Biochemist: The target is a bacterial tRNA-specific adenosine deaminase: MTQDELYMKEAIKEAKKAEEKGEVPIGAVLVINGEIIARAHNLRETEQRSIAHAEMLVIDEACKALGTWRLEGATLYVTLEPCPMCAGAVVLSRVEKVVFGAFDPKGGCSGTLMNLLQEERFNHQAEVVSGVLEEECGGMLSAFFRELRKKKKAARKNLSE

The starting design is a 94-residue minibinder: QSVEELLRMLERRERILIRLLRILRNNPDASPSLIEEVEEALDDVRAYKRFAVILANNPHAKSMVEMFLNDLDEMIEDYIEEIEELFERQAARQ

Co-folded model of the target and the binder:
């Protein structure tokens, strides 16, 4: 198991915490010098905040822990490809490397729809490593949405009876 | 499987979803929640068509499309079942 896979497993543990709260299971950890300095998971529904993505929360916590807005030398591990908002936060916080698990066909901006992490016109670029533990990360999302659909179907059936 | 084959598989399901959505939108008793779910599935199919083309050379893209197609087939079976139940309830009320 590679170092990137080991840290992605930690991000997956965070994703499972989100799932236990009924959140879409997306998790993240941020690593500097071989140490996890922050961890977070999706809380958008729990906090009713559109910006409460795993990446945003983990970057914010890392900045607080270090007392700086600059996260130079940091690697972000996240279970799902960063969206436009989170990719922007990576650039603005100077995160050095992003490792993500599953691709996001609908909103991914770290290689799918566009690649904001490698946009040369920006004053910072982050290295991108994609697909780390992709099947586990993607499978967790698929399973979550399957169960959500089952609950919605059951709710519709109860109302019509 | 080639990208062309994956696209054909996605397009077949897209056509089915479009037909199901038309049926639901033309039925005043159709659940808004079900309509929304079918609409989201159709959006997902269209996103995966773009994904399959954009990332054609990425080995993870094929497995993601195949996993999505498996989930989608189960979803379509459920949507058809719910539509049949809707028609049965309407017939019983007459």
């Amino acid at each position: 198991m590679t170092q990137d896979e080991l840290y992605m497993k930690e991000a997956i543990k965070e994703a499972k915490k989100a799932e236990e709260k009924g959140e879409v299971p997306i998790g993240a950890v941020l690593v500097i010098n071989g140490e996890i300095i922050a961890r977070a998971h999706n809380l958008r529904e729990t906090e009713q905040r559109s910006i409460a993505h795993a990446e945003m929360l983990v970057i914010d916590e890392a900045c607080k822990a270090l007392g700086t807005w600059r996260l130079e030398g940091a690697t972000l591990y996240v279970t799902l490809e960063p969206c436009p908002m989170c990719a922007g936060a990576v650039v603005l916080s100077r995160v050095e490397k992003v490792v993500f698990g599953a691709f996001d066909p609908k909103g991914g901006c770290s290689g799918t729809l566009m690649n904001l992490l490698q946009e040369e016109r920006f004053n910072h670029q982050a290295e991108v490593v994609s697909g780390v533990l992709e099947e586990e990360c993607g499978g967790m999302l698929s399973a979550f949405f399957r169960e959500l659909r089952k609950k919605k179907k059951a709710a519709r059936k109860n109302l019509s009876e | 499987q080639s990208v062309e084959e994956l696209l054909r598989m996605l397009e077949r399901r897209e056509r089915i979803l479009i037909r199901l959505l038309r049926i639901l939108r033309n039925n005043p008793d159709a659940s808004p929640s079900l309509i929304e779910e079918v609409e989201e599935a159709l959006d997902d199919v269209r996103a995966y068509k773009r994904f399959a083309v954009i990332l054609a050379n990425n080995p993870h893209a094929k497995s993601m499309v195949e996993m999505f197609l498996n989930d989608l087939d189960e979803m379509i079976e459920d949507y058809i079942e719910e539509i049949e139940e809707l028609f049965e309830r309407q017939a019983a009320r007459q």

Structural biologist: All the structures and binding outcomes we discuss are computed predictions, not measurements.

Biochemist: Would you expect F51L, in the binder's second helix, to destabilise the complex?

Structural biologist: No, its predicted stability stays about the same. Binder Phe51 rests against target Phe103, Pro105 and Thr112, whereas the smaller leucine only grazes Pro105. The ring appears dispensable despite those contacts. The starting design remains the running best.

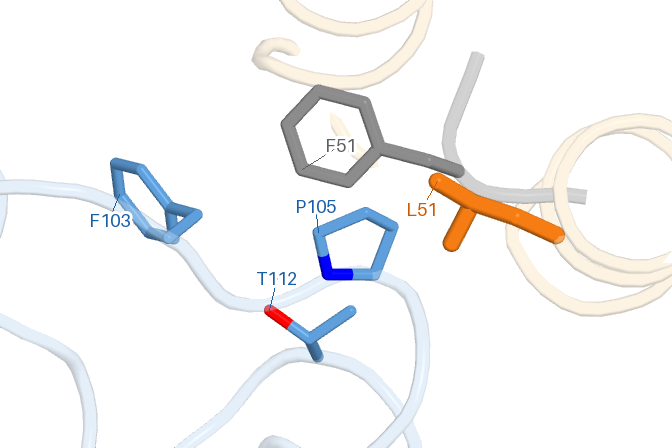
F51L beside target Phe103, Pro105 and Thr112, with the old side chain gray, the new one orange and target residues blue. In every panel, a dashed line is a polar contact in that particular model; the text goes by what most predictions agree on, which may be fewer bonds.

Biochemist: How would you classify the effect of Y48Q/E82S on affinity: enhancing, neutral or detrimental?

Structural biologist: Detrimental, by prediction. In helix 2, glutamine loses most of binder Tyr48's contact with target Pro105. In helix 3, serine gives up binder Glu82's salt bridge to target Arg156 and its contact with Lys153. Binder Ser33 also loses hold of that arginine. Either substitution could be responsible, and neither is kept.

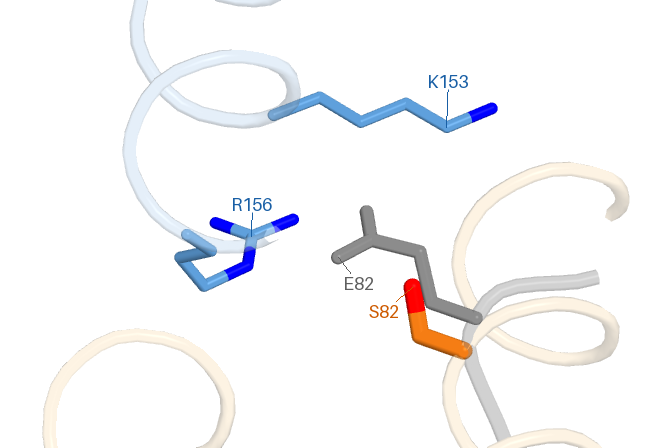
E82S with target Lys153 and Arg156.

Biochemist: Which direction does affinity move with S33Y?

Structural biologist: Downward, in the model, so it is dropped. Binder Ser33, in helix 2, hydrogen-bonds to target Arg156. Tyrosine lies against target Arg156 and Leu159 without that bond, suggesting that added bulk cannot replace the polar interaction.

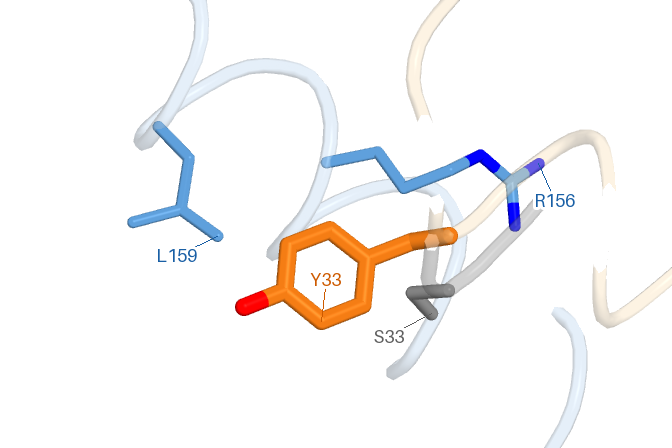
S33Y with target Arg156 and Leu159.

Biochemist: Does S33D/M67R leave binding unchanged?

Structural biologist: No, predicted binding goes up. Binder Asp33 replaces serine's hydrogen bond to target Arg156 with a salt bridge. In helix 3, binder Met67 only skims the target, while Arg67 pairs with target Glu134 and lies against Gly138. Both new charges meet opposite ones, though this candidate cannot separate their contributions. It becomes the running best.

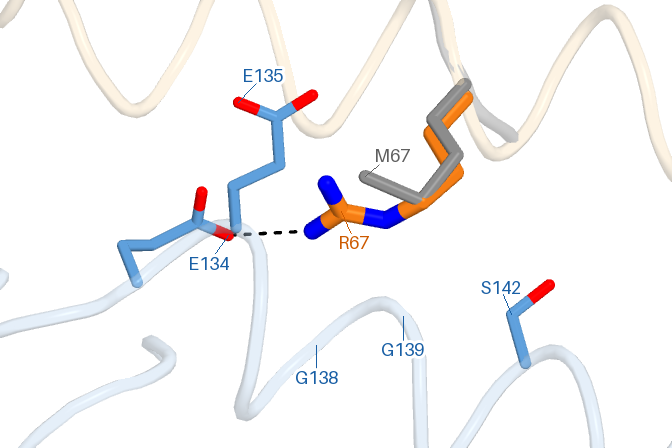
M67R with target Glu134, Glu135, Gly138, Gly139 and Ser142.

Biochemist: Does M64Q improve binding, or is it a liability?

Structural biologist: It improves predicted binding and is carried forward. Binder Met64, in helix 3, touches target Phe103, Pro105 and Glu134. Glutamine keeps only the Phe103 contact but adds a hydrogen bond to that residue's backbone. This bond from its amide plausibly outweighs the lost packing.

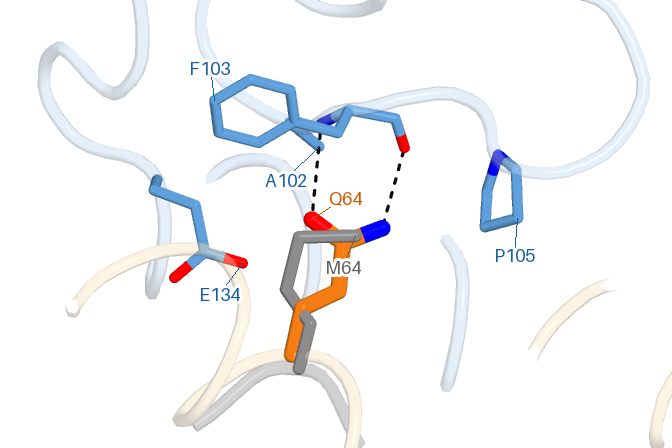
M64Q with target Ala102, Phe103, Pro105 and Glu134.

Biochemist: Would you expect S63K/Q64Y to destabilise the complex?

Structural biologist: Yes, the complex is expected to be less stable, so the pair is discarded. Binder Ser63 hardly reaches target Glu134, whereas lysine forms salt bridges with Glu134 and Glu135. Binder Tyr64 makes broader contact than glutamine and hydrogen-bonds to target Glu134, but loses the bond to Phe103's backbone. Binder Phe51 also leaves target Phe103 and Pro105. These losses may outweigh the gains.

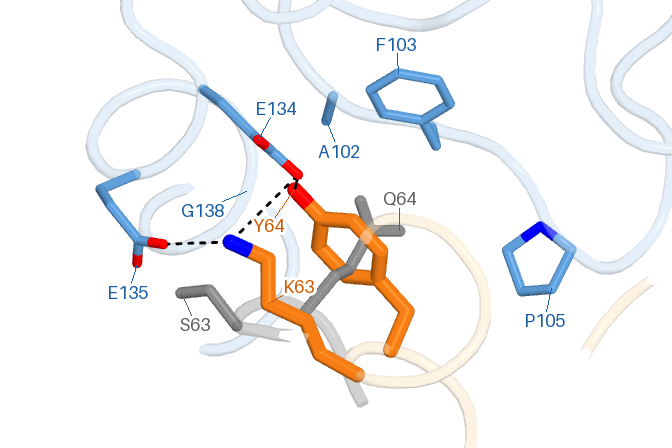
S63K/Q64Y with target Phe103, Pro105, Glu134 and Glu135.

Biochemist: Is S2N enhancing, neutral or detrimental for affinity?

Structural biologist: Detrimental in the prediction, so binder Ser2 stays. Neither side chain in this N-terminal loop makes lasting contact with the target. Target Phe103 gains binder His60 as a neighbour and loses binder Leu55, but the contacts offer no clear explanation.

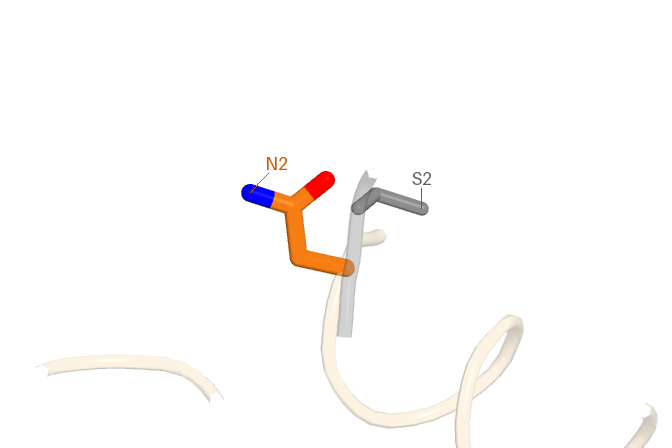
S2N, with no target residue close enough to draw.

Biochemist: Which way does affinity move with E37D/V53R, both in helix 2?

Structural biologist: Predicted affinity stays roughly put. Binder Glu37 touches target Arg149 and forms a salt bridge with Arg156. Aspartate loses the former, keeps the latter and adds a bridge to target Lys152, so either acid seems to suit this basic patch. Binder position 53 has no steady target contact as valine or arginine. The running best is unchanged.

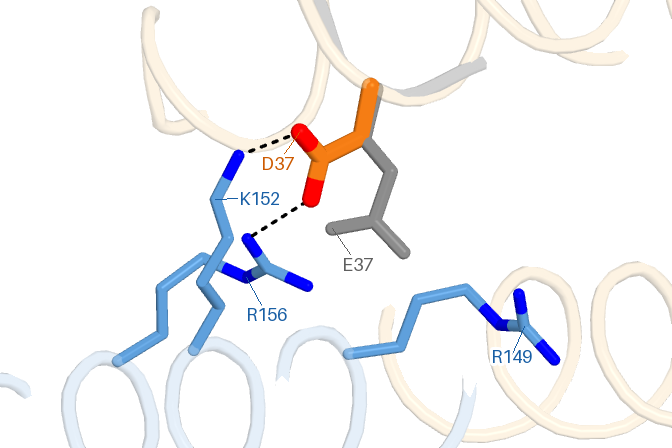
E37D with target Arg149, Lys152 and Arg156.

Biochemist: Does F51A leave binding unchanged?

Structural biologist: Yes, modelled binding is essentially unchanged. Alanine still touches target Pro105 but gives up the ring's contacts with Phe103 and Thr112. Binder His60 and Ala61 now meet target Phe103, perhaps compensating. As with leucine, a smaller residue is tolerated without benefit, so binder Phe51 stays.

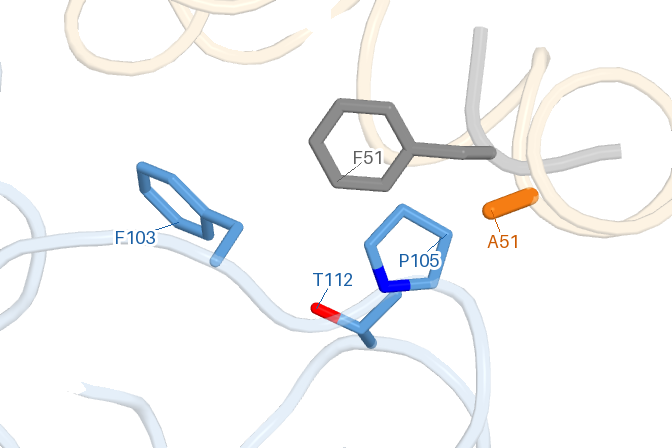
F51A with target Phe103, Pro105 and Thr112.

Biochemist: Is N58D an improvement or a liability?

Structural biologist: Neither; it is predicted to be neutral and is not kept. Binder Asn58, in the loop between helices 2 and 3, leans on target Phe103. The similarly shaped aspartate does likewise, and its charge finds no partner on the target.

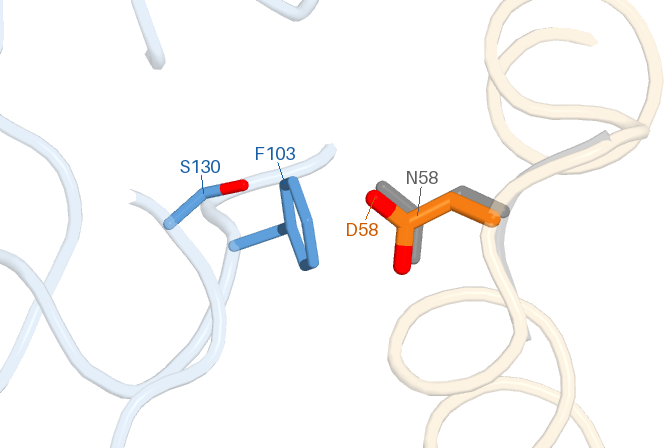
N58D with target Phe103 and Ser130.

Biochemist: Would you expect H60Y/E82D, both in helix 3, to destabilise the complex?

Structural biologist: Yes, the model suggests it does. Tyrosine keeps binder His60's contacts with target Gly131 and Glu134 and adds Phe103. Binder Asp82 keeps glutamate's salt bridge to target Arg156 and turns the Lys153 contact into another. However, binder Asp33 loses its bridge to that arginine, and binder Glu37 leaves target Arg149. The shorter acid may unsettle this charged network, though tyrosine could also be responsible. Both are dropped.

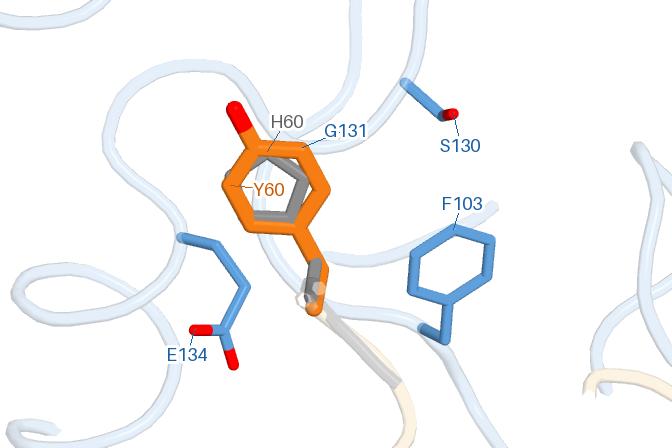
H60Y with target Phe103, Ser130, Gly131 and Glu134.

Biochemist: How would you classify the reversion R67M: enhancing, neutral or detrimental?

Structural biologist: Strongly detrimental to predicted affinity. Methionine cannot form the salt bridge to target Glu134 and merely brushes Gly138 and Ser142. Binder Phe51 also shifts away from target Phe103 and Pro105. This candidate isolates binder Arg67, whose charge pairing probably helps hold the binder in position. The arginine stays.

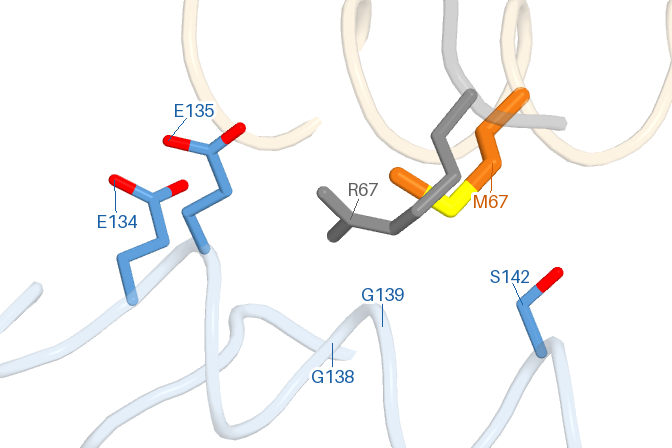
R67M with target Glu134, Gly138 and Ser142.

Biochemist: Which direction does affinity take with I54V?

Structural biologist: Sharply downward, as computed. Binder Ile54, in helix 2, sits against target Thr112, while valine, one carbon smaller, scarcely reaches Thr112 or Leu113. Binder Leu55 also loses contact with target Phe103. Isoleucine's extra reach seems important for a snug fit against this target loop, and it is retained.

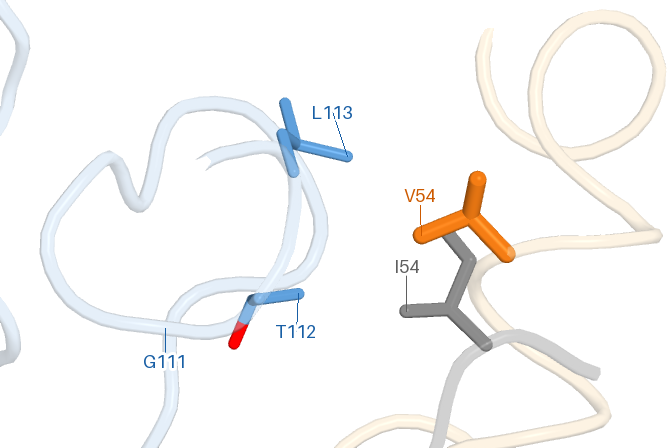
I54V with target Gly111, Thr112 and Leu113.

Biochemist: Does L55H leave binding unchanged?

Structural biologist: No, binding is predicted to rise. Binder Leu55, in helix 2, contacts target Phe103. Histidine preserves that contact and adds a hydrogen bond to target Thr112, which leucine's side chain cannot make. That probably explains the gain, and this candidate becomes the running best.

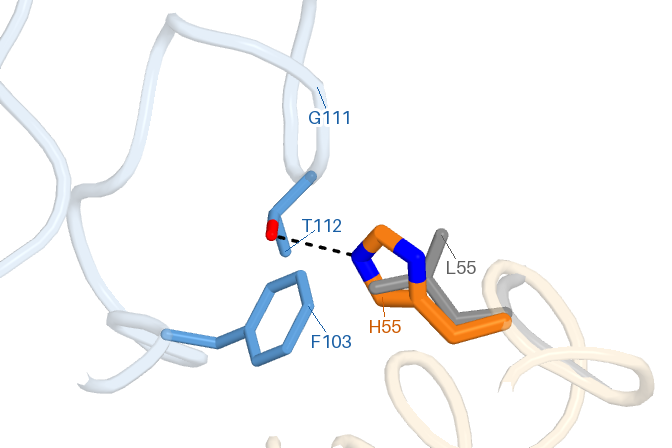
L55H with target Phe103, Gly111 and Thr112.

Biochemist: Does Q64L improve binding, or is it a liability?

Structural biologist: It's a predicted liability, so binder Gln64 stays. Leucine nestles against target Phe103 and Pro105 but loses the hydrogen bond to Phe103's backbone. The designs with methionine or tyrosine here also lack that bond and fare worse, which supports it as the source of glutamine's advantage.

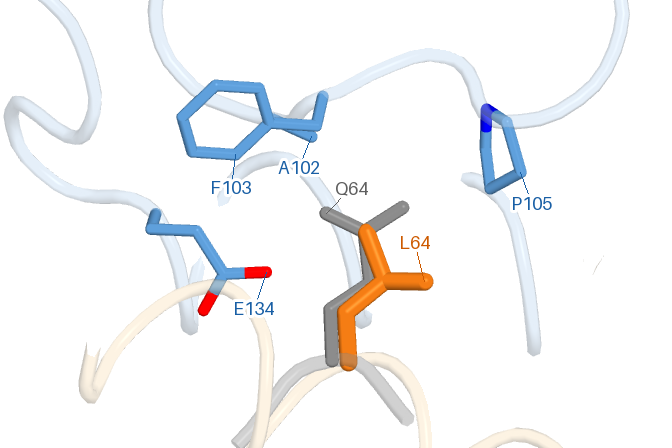
Q64L with target Ala102, Phe103, Pro105 and Glu134.

Biochemist: Would you expect R25Q to destabilise the complex?

Structural biologist: No, stability is expected to stay about the same. Binder Arg25 sits in helix 1, where neither it nor glutamine steadily engages the target. The substitution is not carried forward.

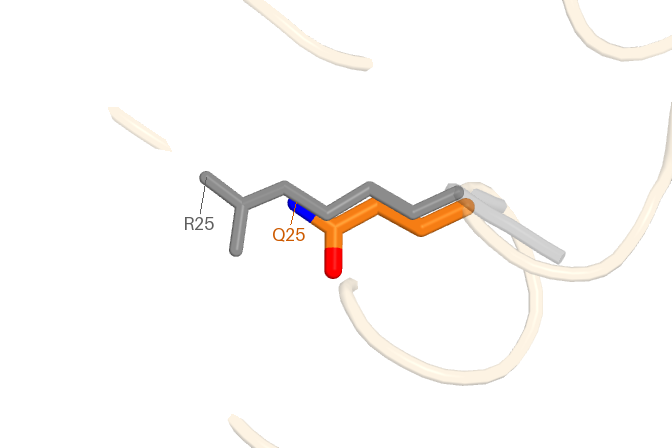
R25Q, with no target residue near enough to show.

Biochemist: Which design is best overall?

Structural biologist: The one carrying S33D/L55H/M64Q/M67R, which has a confidently modelled interface and is predicted to bind far better than the start: QSVEELLRMLERRERILIRLLRILRNNPDASPDLIEEVEEALDDVRAYKRFAVIHANNPHAKSQVERFLNDLDEMIEDYIEEIEELFERQAARQ

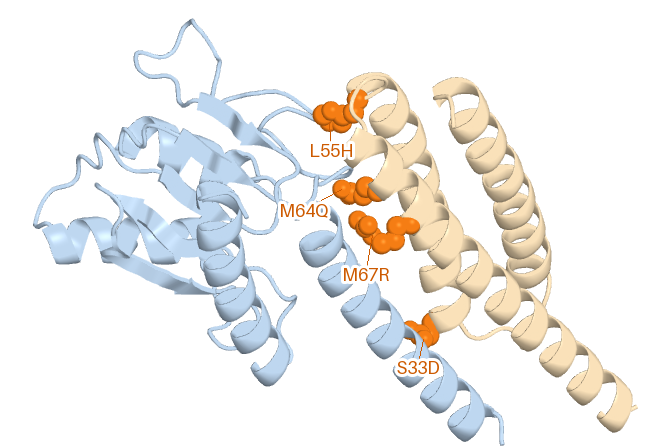
The final complex, with the target pale blue, the binder pale orange and the side chains that differ from the start as orange spheres.

Biochemist: So what does this target want from a binder?

Structural biologist: The predictions favor close packing combined with specific hydrogen bonds along the target's loops, supplied by binder helices 2 and 3. That means isoleucine at 54 to reach target Thr112, histidine at 55 to hydrogen-bond to it, and glutamine at 64 to engage the backbone of target Phe103.

Along the target's helices, they favor complementary charges. Binder Arg67 pairs with target Glu134, while binder acids at 33, 37 and 82 surround target Arg156, although Asp33's own benefit is never isolated. Binder acids at 44, 71, 74, 78 and 81 meet target Lys106, Arg146 and Lys153, but their importance is untested.

Binder position 51 tolerates smaller nonpolar residues, and 58 accepts aspartate. The predictions argue against shortening binder Ile54, returning 67 to methionine, placing tyrosine at 33, or trading Gln64's hydrogen bond for more packing. They also suggest caution with binder Glu82, though that evidence comes only from paired substitutions.